The starting design is a 119-residue nanobody, modelled against a protein of the staphylococcal accessory regulator family.

Target: MKLEEALIVSNEVRKAIKRKSKLSAFDYYVWSELISIYIEQDSVIYIKSFVEGISQKTKIDKMKVVTSLKKLDYIGFIHKHKSDIDERKVYLSVDKKQYELFKDLSQSVTEQLKKLH

Starting nanobody: QVQLVESGGGLVQAGGSLRLSCAASGYTSRIFSMGWYRQAPGKERELVAGILAFIDFTYYADSVKGRFTISRDNAKNTVYLQMNSLKPEDTAVYYCAAIDIIDPDPLYWGQGTQVTVSS

The predicted pose of the binder on its target:
Amino acid sequence: MKLEEALIVSNEVRKAIKRKSKLSAFDYYVWSELISIYIEQDSVIYIKSFVEGISQKTKIDKMKVVTSLKKLDYIGFIHKHKSDIDERKVYLSVDKKQYELFKDLSQSVTEQLKKLH
Amino acid sequence: QVQLVESGGGLVQAGGSLRLSCAASGYTSRIFSMGWYRQAPGKERELVAGILAFIDFTYYADSVKGRFTISRDNAKNTVYLQMNSLKPEDTAVYYCAAIDIIDPDPLYWGQGTQVTVSS
């Protein structure tokens, strides 16, 4: 097994995520971070705080995080909603159905990878 | 960026065990996957085992399946390679590597740790 095999496996994983969800690996990572907040706190998070947090710990541009969040909301994997108090503030959340969808998708990707390896 | 430091190599008799560690530091949240590679004298560097950061999936070279186990401690940003039933042909420099979530090439590499298995 040669040096390039790690890149081949990485590409296979990225393709499996894309096929099952239409997400890039980074989109999937962003989704998984919101899922973790749901598991830990079962709460909403302010969009600006979330974007800043991801960008600070990865050094990835905030606009790339915002783009991922727009895609996740559009396809129905997360919720974006305005504050009742201040409509300029946008909050992110995940519900139980979306959490179960994440688990099912993640299992489906794993099963596909096991068939190839 | 991401830095990787291997440890746990050494000399061991055939049939013995060793546990390698790879500690990651820097912007570790951007790691997509980590793995172990090895290079014996006069041979090409080859994949040994890998583990994904966000998906519960591990993979192994056929030559080590059933003998080696890769695992991760997320709290320590450390990946381990448990090597059991070691054979002289496992003798190599073992390298830790990581793949970035955005740009999968080039890999981040450690400096390597020597594993020597005597008859």

Residues are numbered sequentially along each chain, not by an antibody scheme. The structures and every gain or loss in binding come from prediction, not measurement.

The nanobody meets a mostly helical surface with all three of its loops. CDR1 lies along target K57 to I60 and extends F32 toward target V13 and R14. CDR2 reaches target Y28 and Y29 with F54, and target L113 to H117 with F57. CDR3 hydrogen-bonds to target R14 through its backbone, while framework residues cover the target's N-terminal end. Each round mutates the working design, the best so far, and is compared with it.

Q: In round 1, what do Y27→T, F54→I and Y59→A do together?

A: Predicted binding is weaker. Binder position 27 loses target T58, position 54 loses target Y29, and position 59 loses target V9. Binder R30 also gives up its hydrogen bond to the backbone of target T58. Replacing aromatic rings with smaller groups probably leaves less surface buried, though no single mutation can be blamed. The starting design stays.

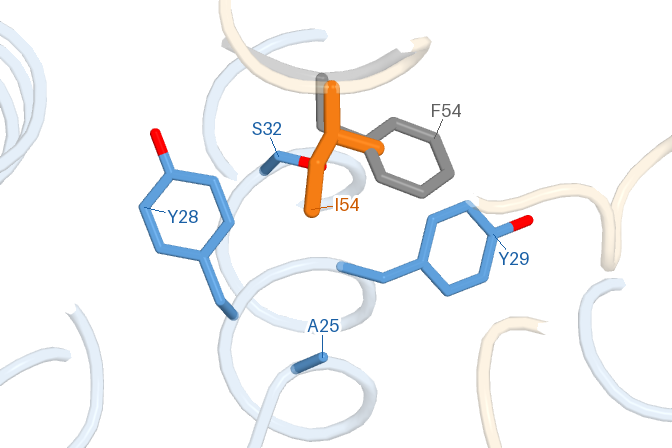
F54→I beside target A25, Y28, Y29 and S32, with the old side chain gray, the new one orange and the target's residues blue. Dashes in these pictures mark polar contacts in a single prediction; the discussion ignores those that don't recur across predictions.

Q: Round 2 makes Y59→F alone. What follows?

A: Predicted binding is essentially unchanged. Either ring rests against target V9, so the tyrosine hydroxyl seems to contribute little here. The mutation is not kept.

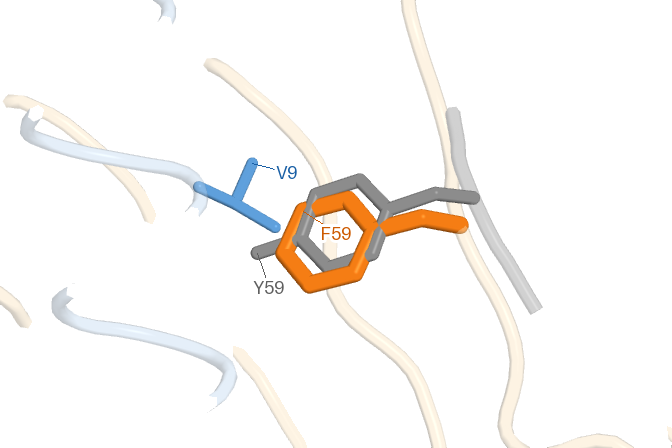
Y59→F beside target V9.

Q: How does round 3 fare with S29→G, S33→L and P104→S?

A: The combination is expected to enhance affinity. Where binder S29 simply leaned on target K57, G29 forms a backbone-to-backbone hydrogen bond with it, perhaps helped by glycine's freedom to bend. Binder L33 comes within grazing distance of target V9 and S10, while S104 touches target R14 more lightly than proline did. Binder Y27, F32 and I99 gain target K57, I17 and S10, respectively, although a few peripheral contacts disappear. The credit cannot be divided, and all three mutations enter the working design.

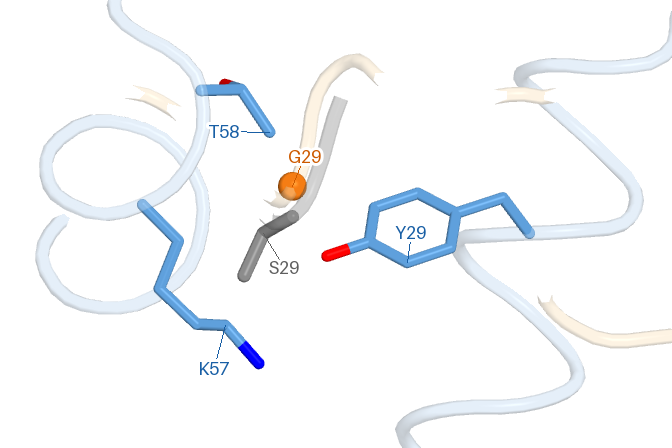
S29→G beside target Y29, K57 and T58.

Q: What is the effect of I101→W in round 4?

A: Predicted binding is greatly reduced. The backbone hydrogen bond to target R14 survives, as do contacts with target A25 and Y29, but both W101 and its neighbour, binder I102, lose target F26. The indole is probably too bulky for the space isoleucine fills, disturbing the loop around it. I101 stays.

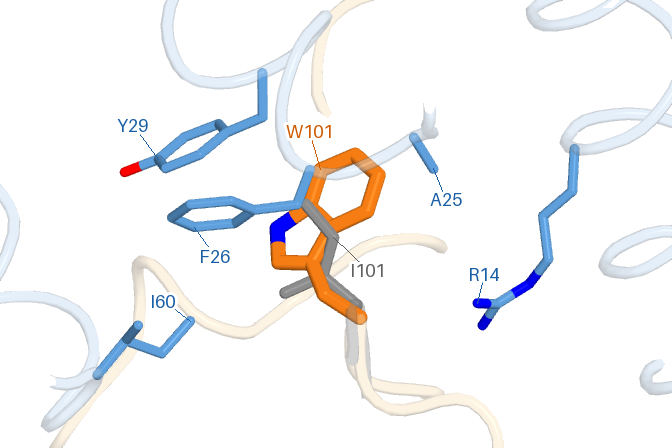
I101→W beside target R14, A25, F26, Y29 and I60.

Q: Round 5 combines F54→L, I101→D and D103→Y. What is the result?

A: These mutations are predicted to destabilize the complex severely. The nanobody can no longer be placed reliably, so there are no new contacts to interpret. Burying aspartate's charge among target A25, F26 and Y29 is a plausible cause, but it is not tested separately. None is kept.

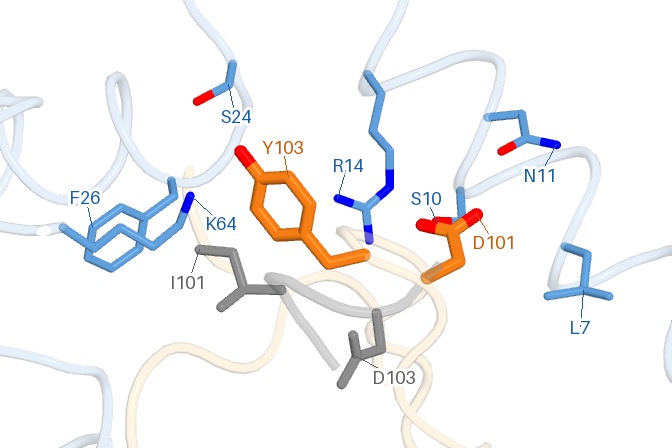
I101→D and D103→Y, laid onto the earlier design's pose, near target R14, S24, F26 and K64.

Q: Round 6 applies Y59→F to the current working design. What happens?

A: Predicted binding is stronger. Binder F59 still meets target V9, and nearby contacts fill in: binder L33 settles against target S10, Y37 against target L3, and I99 against target L7, while F32 loses target I17. The same mutation was neutral in round 2, so its benefit may depend on the round 3 changes. The contact at position 59 does not itself explain the difference. F59 is carried forward.

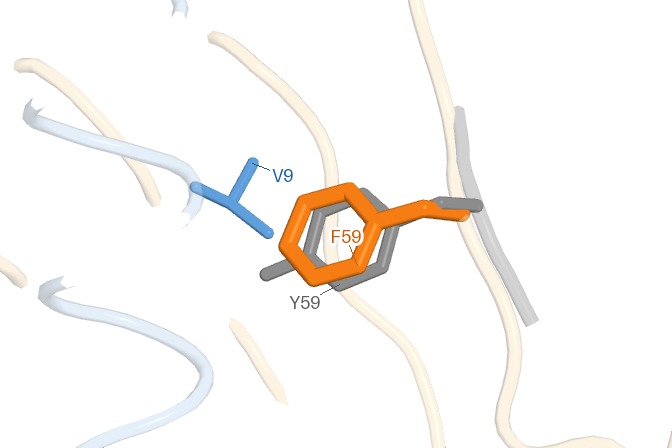
Y59→F beside target V9.

Q: What comes of G29→F, F57→Y and I99→V in round 7?

A: Predicted binding is much weaker. Binder F29 touches target K57 without glycine's backbone hydrogen bond, and the shorter V99 withdraws from target A6 and L7. There are gains too: binder Y57 hydrogen-bonds to the backbone of target L113, and D103 forms a salt bridge with target R14. These polar links apparently cannot offset the losses, and the set is dropped.

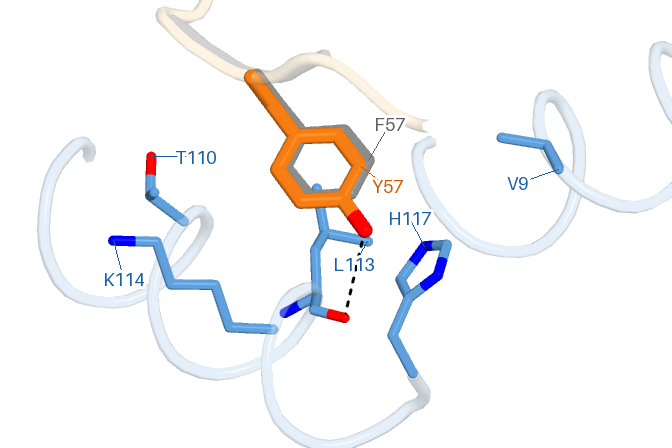
F57→Y beside target T110, L113, K114 and H117.

Q: In round 8, how does F54→L behave by itself?

A: Expected affinity stays about level. Leucine reaches target Y28 and Y29 just as phenylalanine does, and binder I55 picks up target V109 and T110. A suitably shaped hydrophobic group seems sufficient, which also points to the other mutations as the trouble in round 5. F54 is retained.

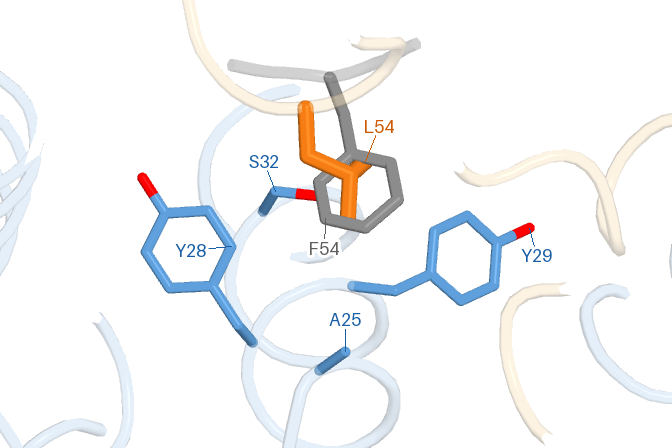
F54→L beside target A25, Y28, Y29 and S32.

Q: Round 9 brings F59→Y, I99→T and I101→G. What do they do?

A: They are expected to reduce affinity sharply, and no dependable binding arrangement emerges. Glycine removes the side chain lying against target A25, F26 and Y29 and may loosen CDR3, making it a suspect. The other mutations could contribute, and all are discarded.

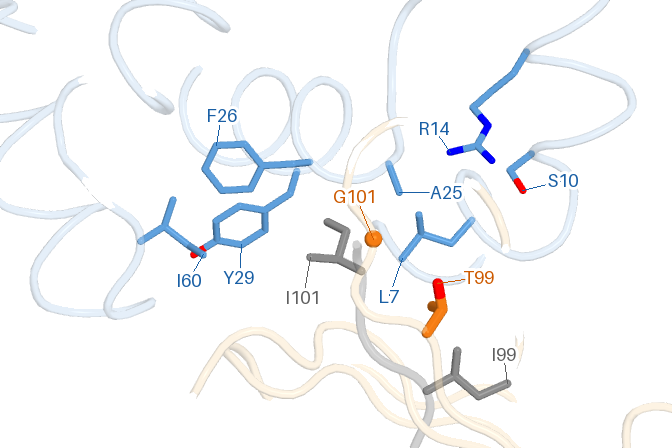
I101→G and I99→T near target L7, S10, R14, A25, F26 and Y29.

Q: What follows from I55→L, D100→Q and D105→G in round 10?

A: Predicted binding is far weaker, and the nanobody shifts on the target. Binder L55 keeps target I17 and Y28 and adds V109 and T110, but position 100 loses its backbone hydrogen bond to target R14, and G105 loses a faint contact with target L7. CDR1 leaves target K57, with binder R30 now forming a salt bridge to target E33. The new contacts seem poor substitutes for the original anchors. The working design stands.

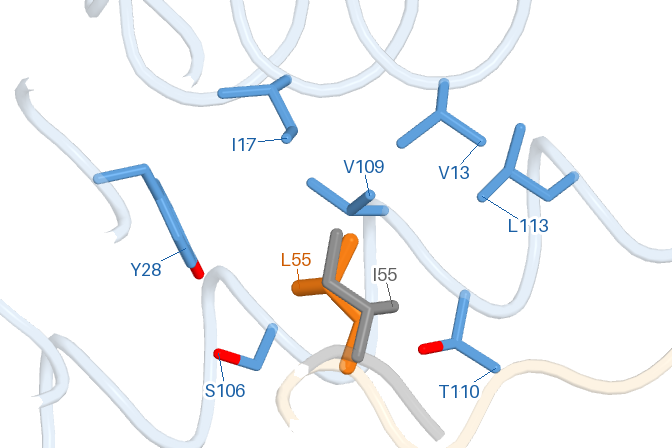
I55→L beside target V13, I17, Y28, V109 and T110.

Q: Round 11 tries L33→F. How does it fare?

A: It is predicted to destabilize the complex markedly. Leucine sits against target S10, whereas phenylalanine only brushes target A6. The rigid ring may not fit so close to this helix, though the modest contact change does not fully explain so large a penalty. L33 stays.

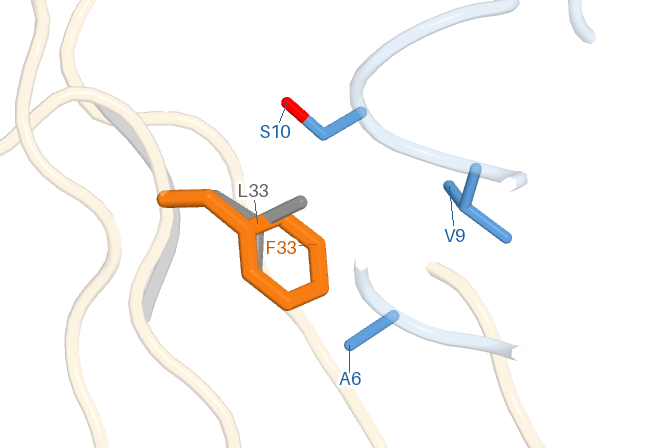
L33→F beside target A6, V9 and S10.

Q: What does F57→N do in round 12?

A: Predicted binding drops steeply. Phenylalanine covers target L113 and K114, both of which offer nonpolar carbon surface, while the small, polar asparagine contacts target T110 instead. Farther away, binder Y27 and G29 lose target K57, suggesting that the ring helps seat the whole nanobody. F57 stays.

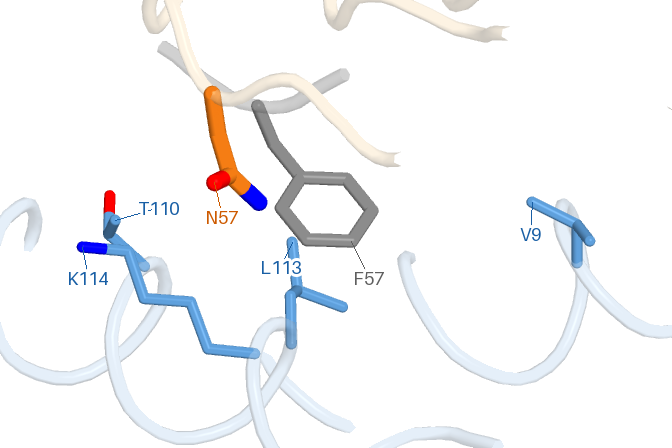
F57→N beside target V9, T110, L113 and K114.

Q: And Y27→R in round 13?

A: This mutation is expected to reduce affinity. Tyrosine spans target K57, T58 and K59, but arginine holds only K59, much as threonine did in round 1. The broad ring probably covers this stretch better, and a positive charge beside lysines may add a cost. Y27 stays.

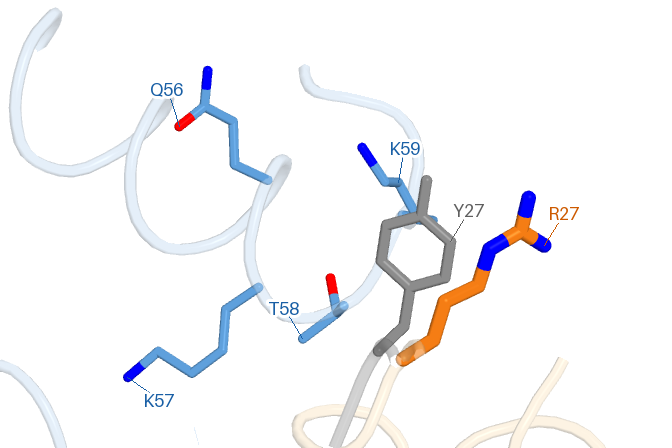
Y27→R beside target Q56, K57, T58 and K59.

Q: Round 14 combines L52→I, F59→Q and I102→T. What is the outcome?

A: Predicted binding is greatly reduced. Binder I52 keeps target V13, and Q59 keeps target V9 while adding a hydrogen bond to target H117. Binder T102 gains a backbone hydrogen bond to target R14 but abandons target F26, I60 and K64. Losing that largely hydrophobic contact is a likely cost, though it is not isolated. The set is rejected.

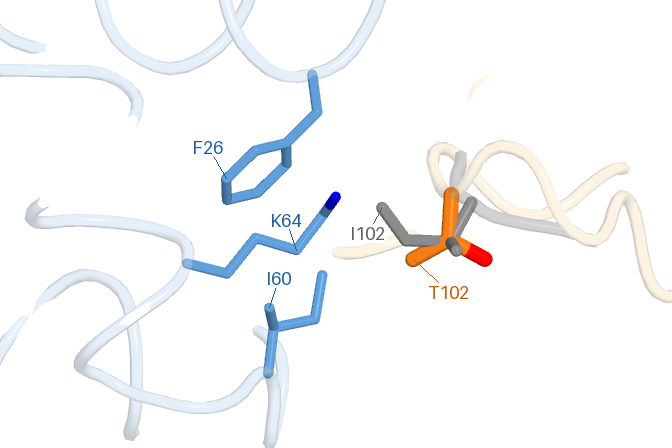
I102→T beside target F26, I60 and K64.

Q: In round 15, what does I99→T do alone?

A: Predicted binding is about the same. Threonine keeps target A6, loses L7 and hydrogen-bonds to S10, so a polar link may compensate for lost nonpolar contact. It is therefore unlikely to explain round 9 by itself. I99 is retained.

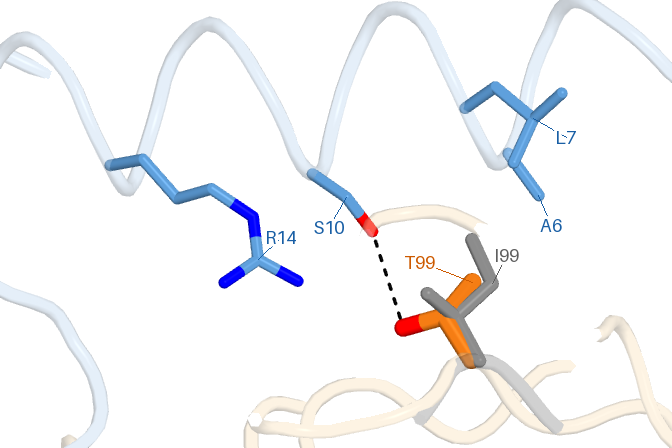
I99→T beside target A6, L7, S10 and R14.

Q: How do L33→W, I101→V and D105→K fare in round 16?

A: Predicted binding is much weaker, with no trustworthy placement of the nanobody. Tryptophan is larger still than the phenylalanine of round 11, so crowding at binder position 33 is plausible. A shorter side chain at 101 and the charge reversal at 105 could also matter. None is kept.

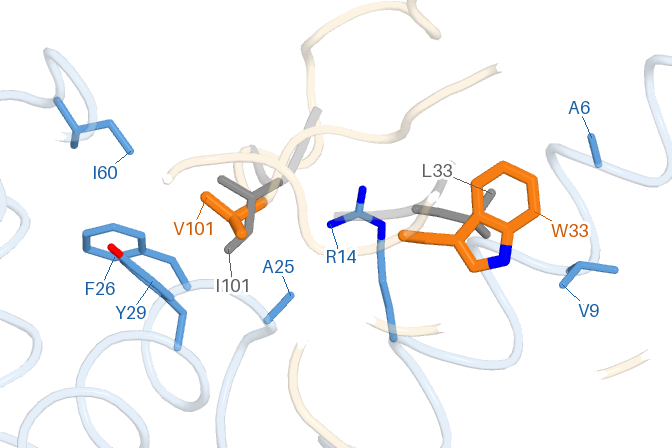
I101→V and L33→W near target A6, V9, R14, A25, F26 and Y29.

Q: Round 17 makes G29→F on its own. What happens?

A: Predicted binding is reduced. As in round 7, side-chain contact with target K57 replaces the backbone hydrogen bond. Neither serine nor phenylalanine makes that bond, suggesting that glycine permits the necessary loop shape. The penalty is smaller than in round 7, so the other mutations there probably added to it. G29 stays.

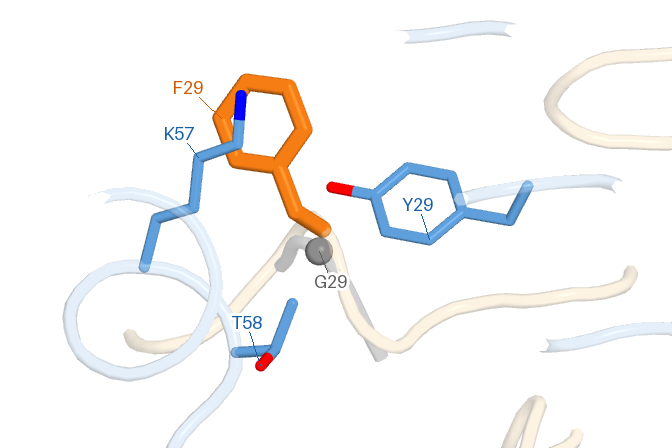
G29→F beside target Y29, K57 and T58.

Q: What is the effect of P106→N in round 18?

A: Predicted binding is improved. Neither residue makes lasting contact with the target, and the only gain is binder F32 reaching target I17. Removing proline may let CDR3 relax, but the contacts do not establish a cause. N106 joins the working design.

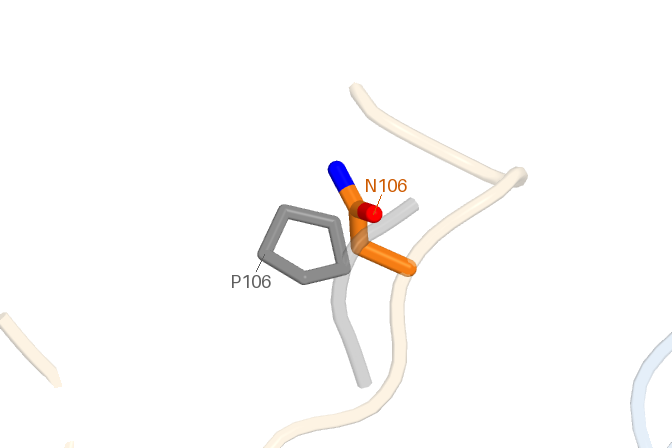
P106→N, with no target residue close enough to be drawn.

The best design overall comes from round 18 and carries S29→G, S33→L, Y59→F, P104→S and P106→N. Its interface is modelled with confidence, and its predicted binding is far stronger than that of the starting design.

Final nanobody: QVQLVESGGGLVQAGGSLRLSCAASGYTGRIFLMGWYRQAPGKERELVAGILAFIDFTFYADSVKGRFTISRDNAKNTVYLQMNSLKPEDTAVYYCAAIDIIDSDNLYWGQGTQVTVSS

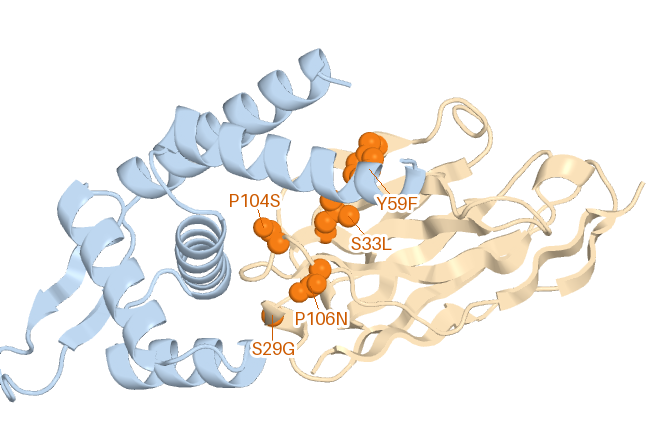
The whole final complex, with the target pale blue, the binder pale orange and the side chains that differ from the start as orange spheres.

For this target, the predictions favor closely fitted hydrophobic side chains supported by backbone hydrogen bonds. In CDR3, they favor isoleucine at 101 and 102 around target F26, with the backbone of binder residues 100 and 101 bonded to target R14. In CDR1, they favor tyrosine at 27 across target K57 to K59, glycine at 29 for the backbone link to target K57, and leucine at 33 against target S10. In CDR2, they favor a ring at 57 over target L113 and K114, and phenylalanine at 59 on target V9, at least in the later design. Binder F32, L52 and I55 cover target V13 and I17, though none is tested alone.

There is latitude at binder position 54, which accepts phenylalanine or leucine, and at 99, which accepts isoleucine or threonine. Away from the target, asparagine is preferred to proline at 106. The predictions argue against bulky rings at 29, 33 and 101, arginine at 27 and a small polar residue at 57. With less certainty, they also argue against shrinking or adding polarity at 101 and 102, and against trading a snug hydrophobic contact for an extra hydrogen bond or salt bridge.